Client: The target is a DUF371 domain-containing protein from the Methanomada group.

Target sequence: MDNKNKENTLKLQFKAMGHKNVKSTHKSTLELTKEDYLTPTGDCIVGINSTVAINDLQKEFKEQLKQGKSLKITLKCKDKETNEIYEDTIISKGSKDLILNHNTDMVIRKSTYICPRTLSINANKSAKDLNRDLIDCLKKENDLLIEFEILEV

Starting minibinder sequence: DIERRMKEAKAFLKKASGGRVTLEPLFDEKDGEYLIKVTSKKTGKSMEVLVDEAINPHAKKSIKEWLAELLQ

Consultant: Every structure and outcome discussed here comes from computation, not from measurement.

Client: I only have budget for candidates that improve binding. Does Leu35→Met + Leu50→Tyr + Glu53→Gln qualify?

Consultant: Both binder leucines sit on strands against target Tyr113, while Glu53, in helix 2, forms salt bridges with target Arg109 and Arg117. The candidate doesn't qualify; predicted binding falls sharply. No reliable pose emerges. Lost charge pairing may contribute, but the three effects can't be separated.

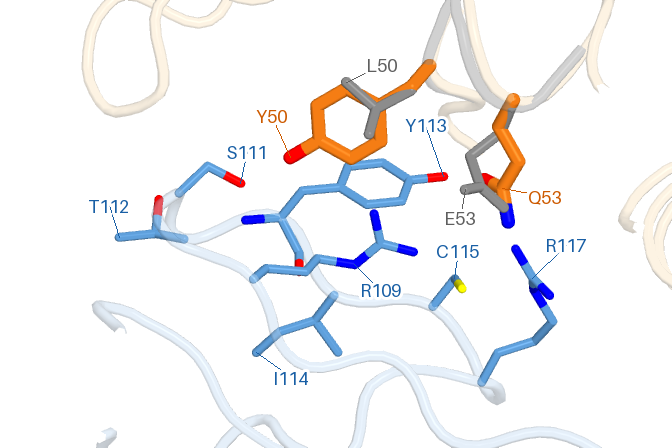
Glu53→Gln and Leu50→Tyr overlaid on the starting pose, with old side chains gray, new ones orange, and target residues, including Arg109, Tyr113 and Arg117, blue. The close-ups each come from a single predicted structure, whose polar contacts are dashed; some don't hold up in repeat predictions, and the text doesn't count them.

Client: Is the binder improved by Glu33→Leu + Ile36→Val + Leu67→Val?

Consultant: Glu33, on strand 2, hydrogen-bonds to target Ser28; the other two have no lasting target contact. It appears so, with a large predicted gain. Leu33 only grazes target Ser111 and Tyr113, neither valine engages, and binder His58 gains a hydrogen bond to the backbone of target Thr39. A nonpolar residue may suit the Tyr113 neighborhood better, though no single mutation can take the credit. All three carry forward as the baseline.

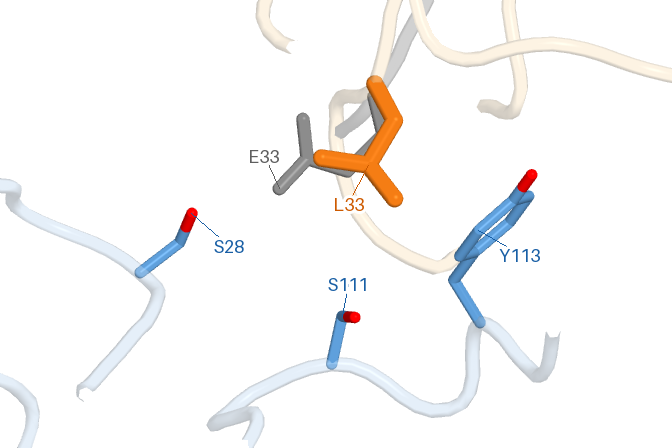
Glu33→Leu beside target Ser28, Ser111 and Tyr113.

Client: Could His58→Gly boost binding?

Consultant: His58, in helix 3, nestles against target Tyr37, Leu38 and Ile45 and hydrogen-bonds to Thr39. No, it is expected to reduce binding greatly. The binder can't be placed with confidence, plausibly because glycine has no side chain to supply either the packing or the polar contacts.

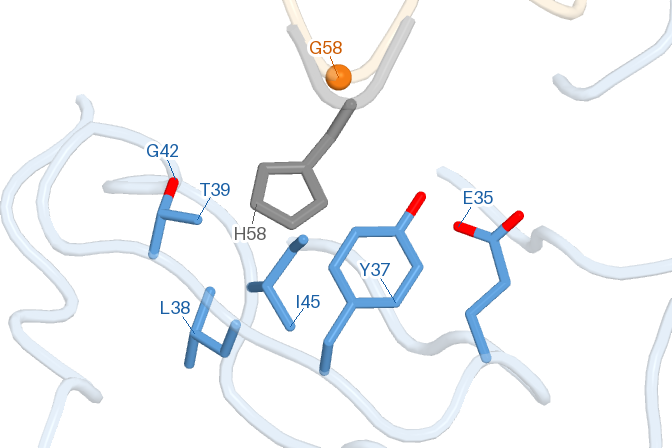
His58→Gly with target Tyr37, Leu38, Thr39 and Ile45.

Client: Is binding preserved, improved or reduced following Leu50→Asp + His58→Leu + Trp66→Met?

Consultant: Leu50 rests on target Tyr113, His58 on the target's Thr39 loop, and Trp66, in helix 3, on target Cys115, Pro116 and Arg117. Predicted binding is much reduced, with no dependable pose. Putting a charge at a nonpolar contact and removing two rings could each be costly.

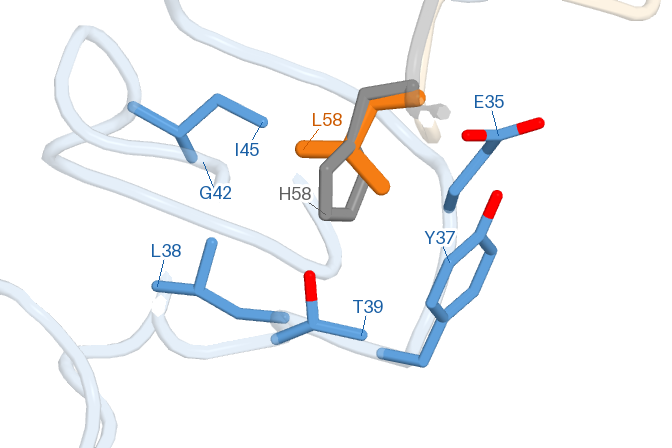
His58→Leu overlaid on the baseline pose near target Tyr37, Leu38 and Thr39.

Client: Does Arg5→Gln earn a place in my budget?

Consultant: Arg5 lies in helix 1, without steady target contact. The mutation qualifies; predicted binding rises substantially. Gln5 doesn't engage the target either, but elsewhere binder Leu33 settles against target Tyr113, binder Leu50 adds a backbone hydrogen bond to that tyrosine, and binder Asp52 hydrogen-bonds to target His26. The effect is presumably indirect, and the contacts don't reveal how it arises. Gln5 joins the baseline.

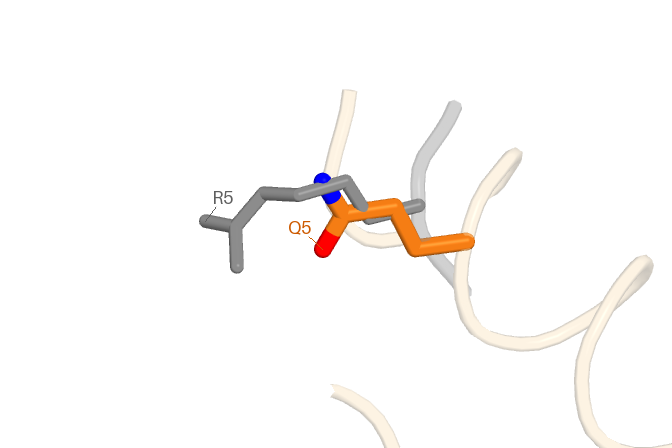
Arg5→Gln, with no target residue near enough to draw.

Client: Does Val49→Met make this a better binder?

Consultant: Val49, on strand 3, just brushes target Tyr113. It appears not; modelled binding worsens markedly. Methionine touches Tyr113 just as lightly, while binder Leu33 and Ser62 lose their packing against target Tyr113 and Arg117, respectively. The longer side chain may disturb how its neighbors sit.

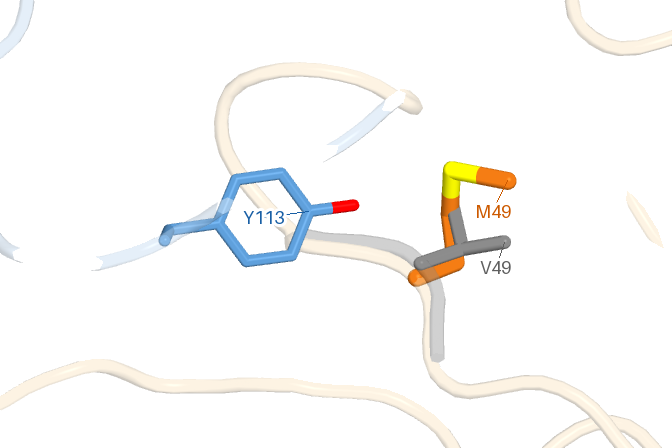
Val49→Met next to target Tyr113.

Client: Could Asp52→Thr + Glu53→Asn + His58→Tyr strengthen binding?

Consultant: Asp52 hydrogen-bonds to target His26, Glu53 pairs with the two target arginines, and His58 fits the target's Thr39 loop, now touching Gly42 too. No, binding is predicted to be far weaker. Without a trustworthy pose, I can only suspect that altering three polar contact points together costs too much.

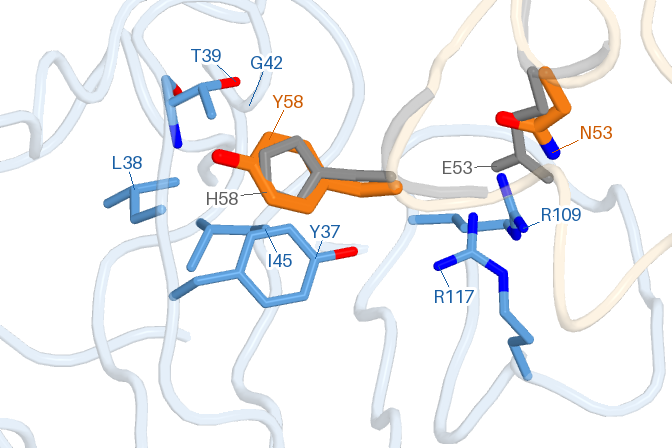
His58→Tyr and Glu53→Asn overlaid on the baseline pose, with target Tyr37, Thr39, Arg109 and Arg117.

Client: Does His58→Met preserve, improve or reduce binding?

Consultant: His58 combines loop packing with hydrogen bonds to target Thr39. Computed binding is strongly reduced. Methionine still lies against target Tyr37, Leu38, Thr39 and Gly42, and binder Lys61 gains a salt bridge to target Glu35, but the Thr39 hydrogen bonds and Ile45 contact disappear. That suggests nonpolar packing can't replace histidine's polar ring.

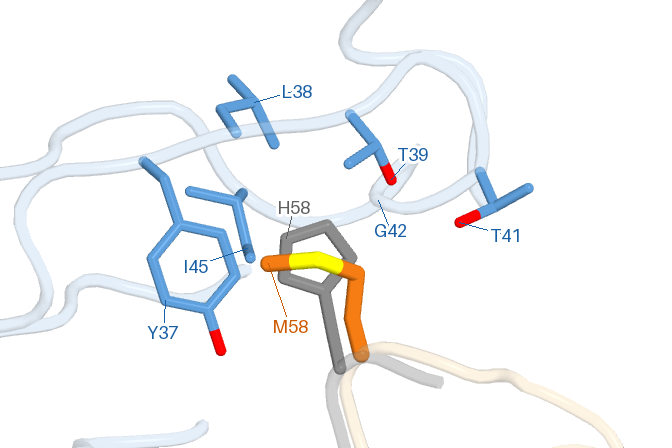
His58→Met among target Tyr37, Leu38, Thr39 and Gly42.

Client: Is Leu50→Tyr + His58→Phe + Ala59→Glu worth my budget?

Consultant: Leu50 holds target Tyr113 through packing and a backbone hydrogen bond, His58 bonds to target Thr39, and Ala59 skims target Arg117. It isn't; predicted binding drops steeply, and the pose is uncertain. Phenylalanine keeps a ring but lacks histidine's hydrogen-bonding nitrogens, one possible cause among three changes.

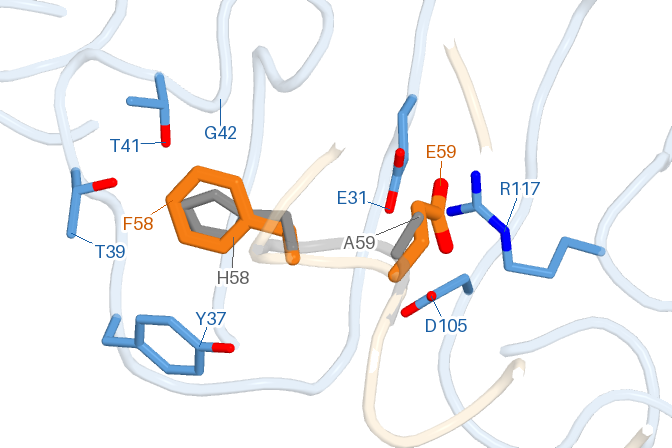
His58→Phe and Ala59→Glu overlaid on the baseline pose near target Tyr37, Thr39, Asp105 and Arg117.

Client: Is the binder improved by Glu53→Gln alone?

Consultant: Glu53 bridges target Arg109 and Arg117. Apparently not; predicted binding is far worse, and no convincing pose remains. Glutamine is nearly the same size but neutral, so the negative charge is probably what those arginines need.

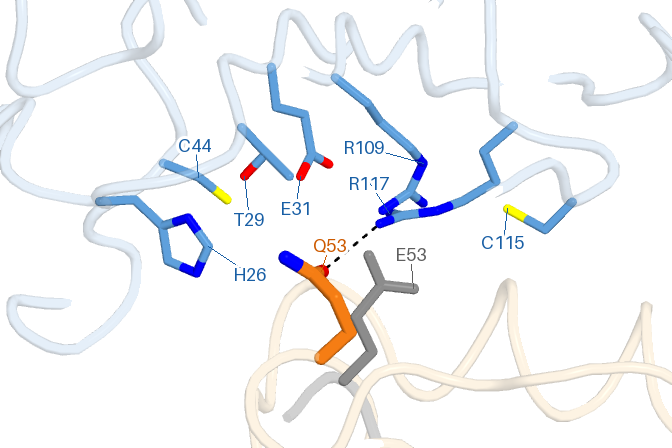
Glu53→Gln with target His26, Arg109 and Arg117.

Client: Might Leu35→Met + Asn56→Thr + Trp66→Val boost affinity?

Consultant: Leu35 leans on target Tyr113, loop residue Asn56 grazes target Thr41, and Trp66 covers target Cys115 and Pro116. No, a large loss is predicted. Met35 keeps its contact, Thr56 has no steady one, and Val66 reaches only Pro116. Binder Leu33's packing and Leu50's backbone bond to Tyr113 are lost, and binder His58 trades packing on target Tyr37 for hydrogen bonds to target Glu31 and Glu35. The smaller residue at 66 may contribute, but this candidate doesn't isolate it.

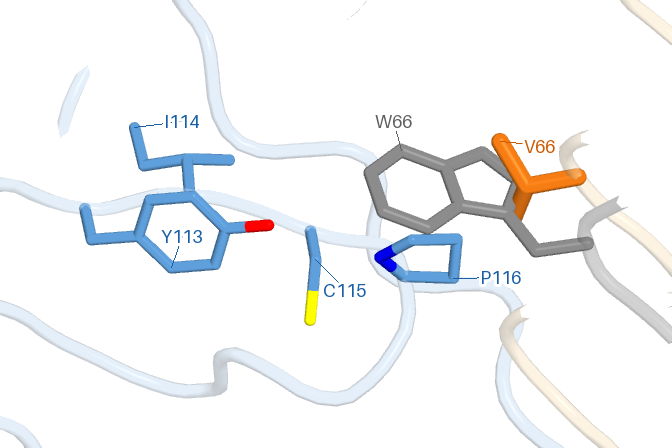
Trp66→Val near target Tyr113, Ile114, Cys115 and Pro116.

Client: Is binding preserved, improved or reduced with Leu50→Tyr + Glu53→Ile + Ala59→Gln?

Consultant: Leu50 sits against target Tyr113, Glu53 pairs with target Arg109 and Arg117, and Ala59 lightly touches the latter. Reduced, and heavily, in the prediction. There is no reliable pose to inspect, though losing Glu53's charge could be enough.

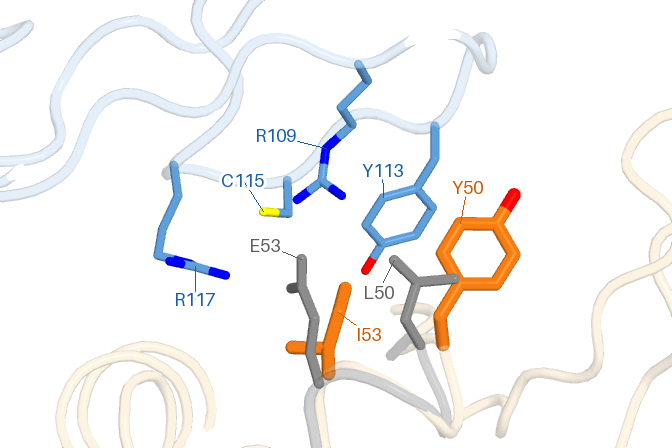
Leu50→Tyr and Glu53→Ile overlaid on the baseline pose, with target Arg109, Tyr113 and Arg117.

Client: Does Val49→Phe + His58→Leu + Ser62→Tyr qualify for funding?

Consultant: Val49 brushes target Tyr113, His58 occupies the target's Thr39 loop, and Ser62, in helix 3, hydrogen-bonds to target His102 and touches Arg117. It doesn't; expected binding goes far down. Tyr62 spreads over target His102, Cys115, Pro116 and Arg117 but loses the hydrogen bond, Phe49 still only brushes Tyr113, and Leu58 retains just target Gly42. Binder Leu33, Leu50 and Trp66 also lose contacts. The added bulk seemingly can't offset the lost hold on the loop.

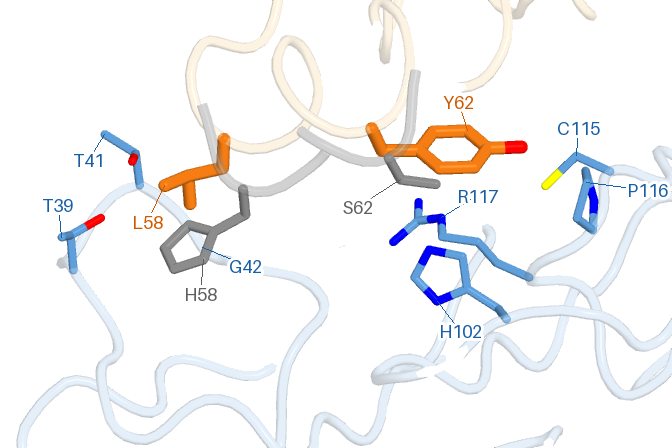
His58→Leu and Ser62→Tyr with target Thr39, Gly42, His102 and Arg117.

Client: Is Glu48→Thr + Ser62→Ala + Trp66→Tyr an improvement?

Consultant: Glu48, on strand 3, makes a backbone hydrogen bond to target Tyr113; Ser62 contacts target His102 and Arg117, and Trp66 target Cys115 and Pro116. It appears not; predicted binding is about level. Thr48 keeps the backbone bond, Ala62 touches only Arg117, and Tyr66 covers Cys115, Pro116 and Arg117. Binder Lys61 pairs with target Glu35 and binder Glu65 hydrogen-bonds to His102, while binder Leu33's packing and Leu50's backbone bond to Tyr113 go. Tyrosine probably stands in for tryptophan, although gains may be masking losses. The baseline stays.

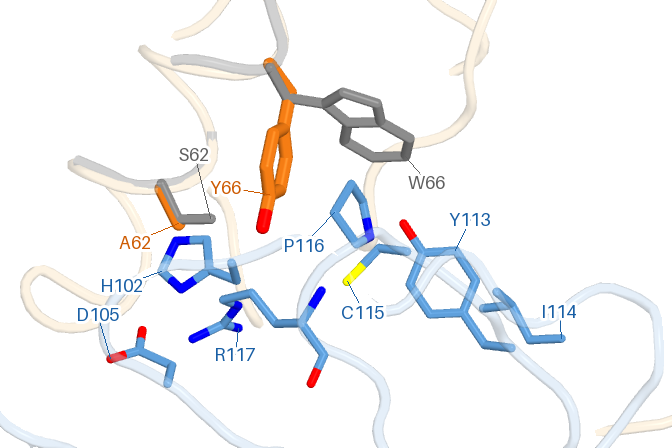
Trp66→Tyr and Ser62→Ala beside target His102, Cys115, Pro116 and Arg117.

Client: Could Trp66→Val by itself boost binding?

Consultant: Trp66 lies across target Cys115 and Pro116. No, modelled binding weakens greatly. Valine keeps only Pro116. Binder Leu33's packing and Leu50's backbone bond to target Tyr113 disappear, as does binder His58's contact with target Gly42. Since the tyrosine-bearing candidate holds level, this patch likely favors a broad aromatic face.

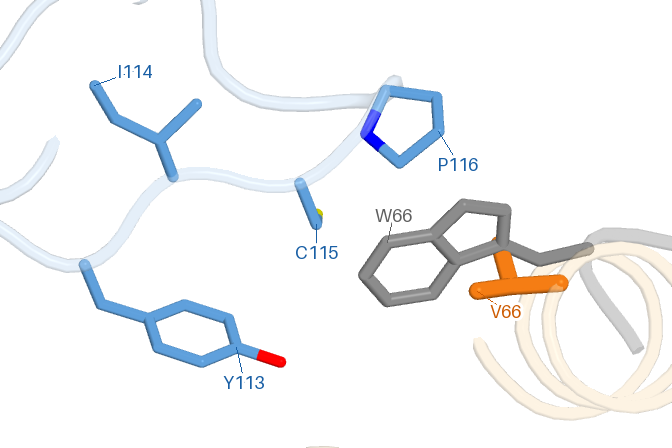
Trp66→Val with target Cys115 and Pro116 and their neighbors Tyr113 and Ile114.

Client: After His58→Ser, is binding preserved, improved or reduced?

Consultant: His58 contacts target Tyr37, Leu38, Gly42 and Ile45 and hydrogen-bonds to Thr39. Predicted binding is severely reduced. Serine merely grazes Gly42; binder Lys61 gains the salt bridge to target Glu35, and binder Leu33 loses its packing on target Tyr113. Polarity without histidine's reach seems insufficient.

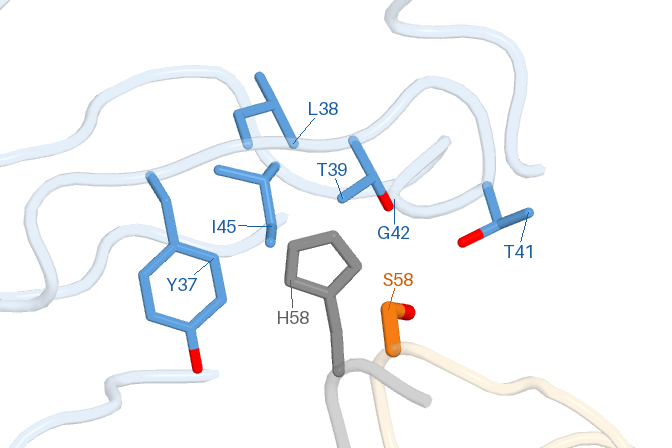
His58→Ser among target Tyr37, Thr39, Gly42 and Ile45.

Client: Should I spend my budget on Val49→Trp?

Consultant: Val49 has only a glancing contact with target Tyr113. No; computed binding goes down sharply. Tryptophan scarcely touches target Tyr113 and Cys115. Binder Leu33's packing and Leu50's backbone bond to Tyr113 are lost, along with binder Ser62's contact with target Arg117. As with methionine, extra bulk may unsettle the surrounding interface.

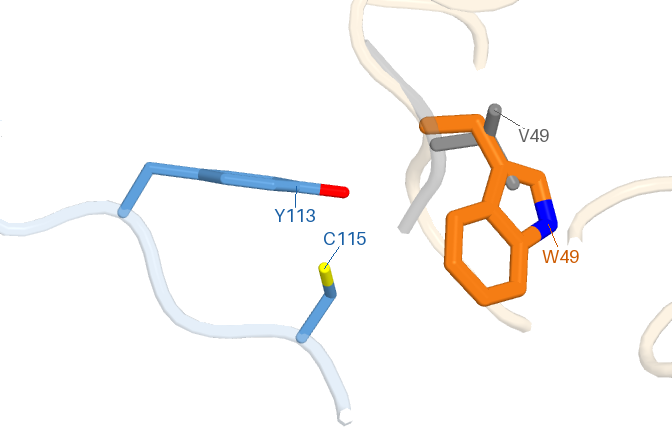
Val49→Trp near target Tyr113 and Cys115.

Client: Is the binder improved by Leu33→His + Glu53→Ala + Ala59→Leu?

Consultant: Leu33 rests against target Tyr113, Glu53 bridges target Arg109 and Arg117, and Ala59 skims Arg117. It appears not; predicted binding is much worse, with no credible pose. Removing the charge at 53 is again a likely cause, so the other two mutations can't be judged.

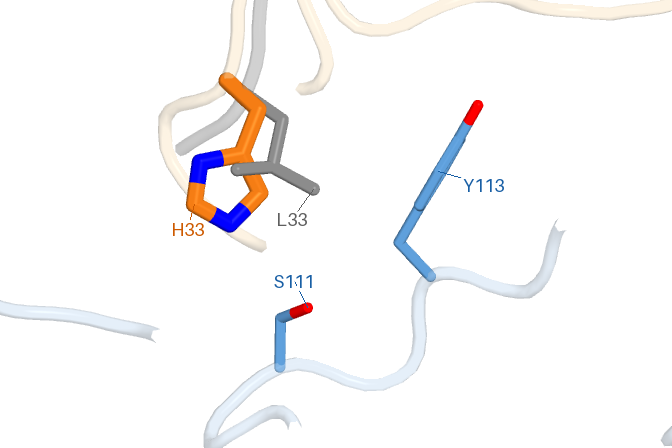
Leu33→His overlaid on the baseline pose beside target Ser111 and Tyr113.

Client: Which design comes out best overall?

Consultant: The one carrying Arg5→Gln + Glu33→Leu + Ile36→Val + Leu67→Val. Its interface is confidently modelled, and it is predicted to bind far better than the start.

Final sequence: DIERQMKEAKAFLKKASGGRVTLEPLFDEKDGLYLVKVTSKKTGKSMEVLVDEAINPHAKKSIKEWVAELLQ

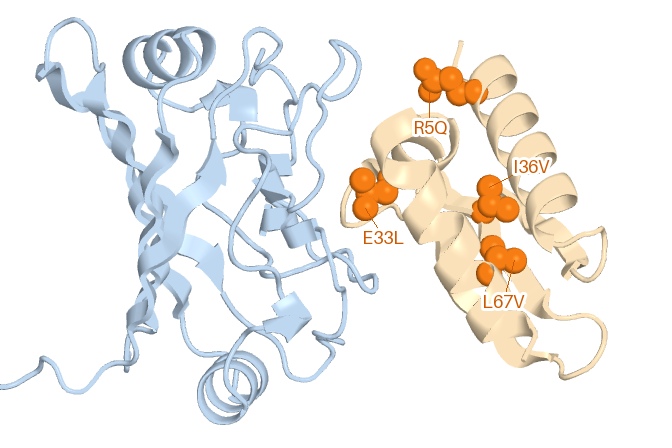
The final complex, with the target pale blue, the binder pale orange, and side chains that differ from the start as orange spheres.

Client: So what does this target want from a binder?

Consultant: The predictions favor three anchors on the binder: a negatively charged glutamate at 53 for target Arg109 and Arg117; histidine at 58, which both packs into the target loop and hydrogen-bonds to Thr39; and a large aromatic at 66, tryptophan or possibly tyrosine, over target Cys115 and Pro116.

Around target Tyr113, the favored design places leucines at 33, 35 and 50, with backbone hydrogen bonds from 48 and 50, though none of these positions is varied alone. Binder Asp31, Asp52 and Ser62 add hydrogen bonds to target Thr112, His26 and His102, respectively. Away from the interface, glutamine is preferred over arginine at 5.

The predictions argue against neutralizing 53, replacing His58, shrinking 66 to valine or enlarging Val49.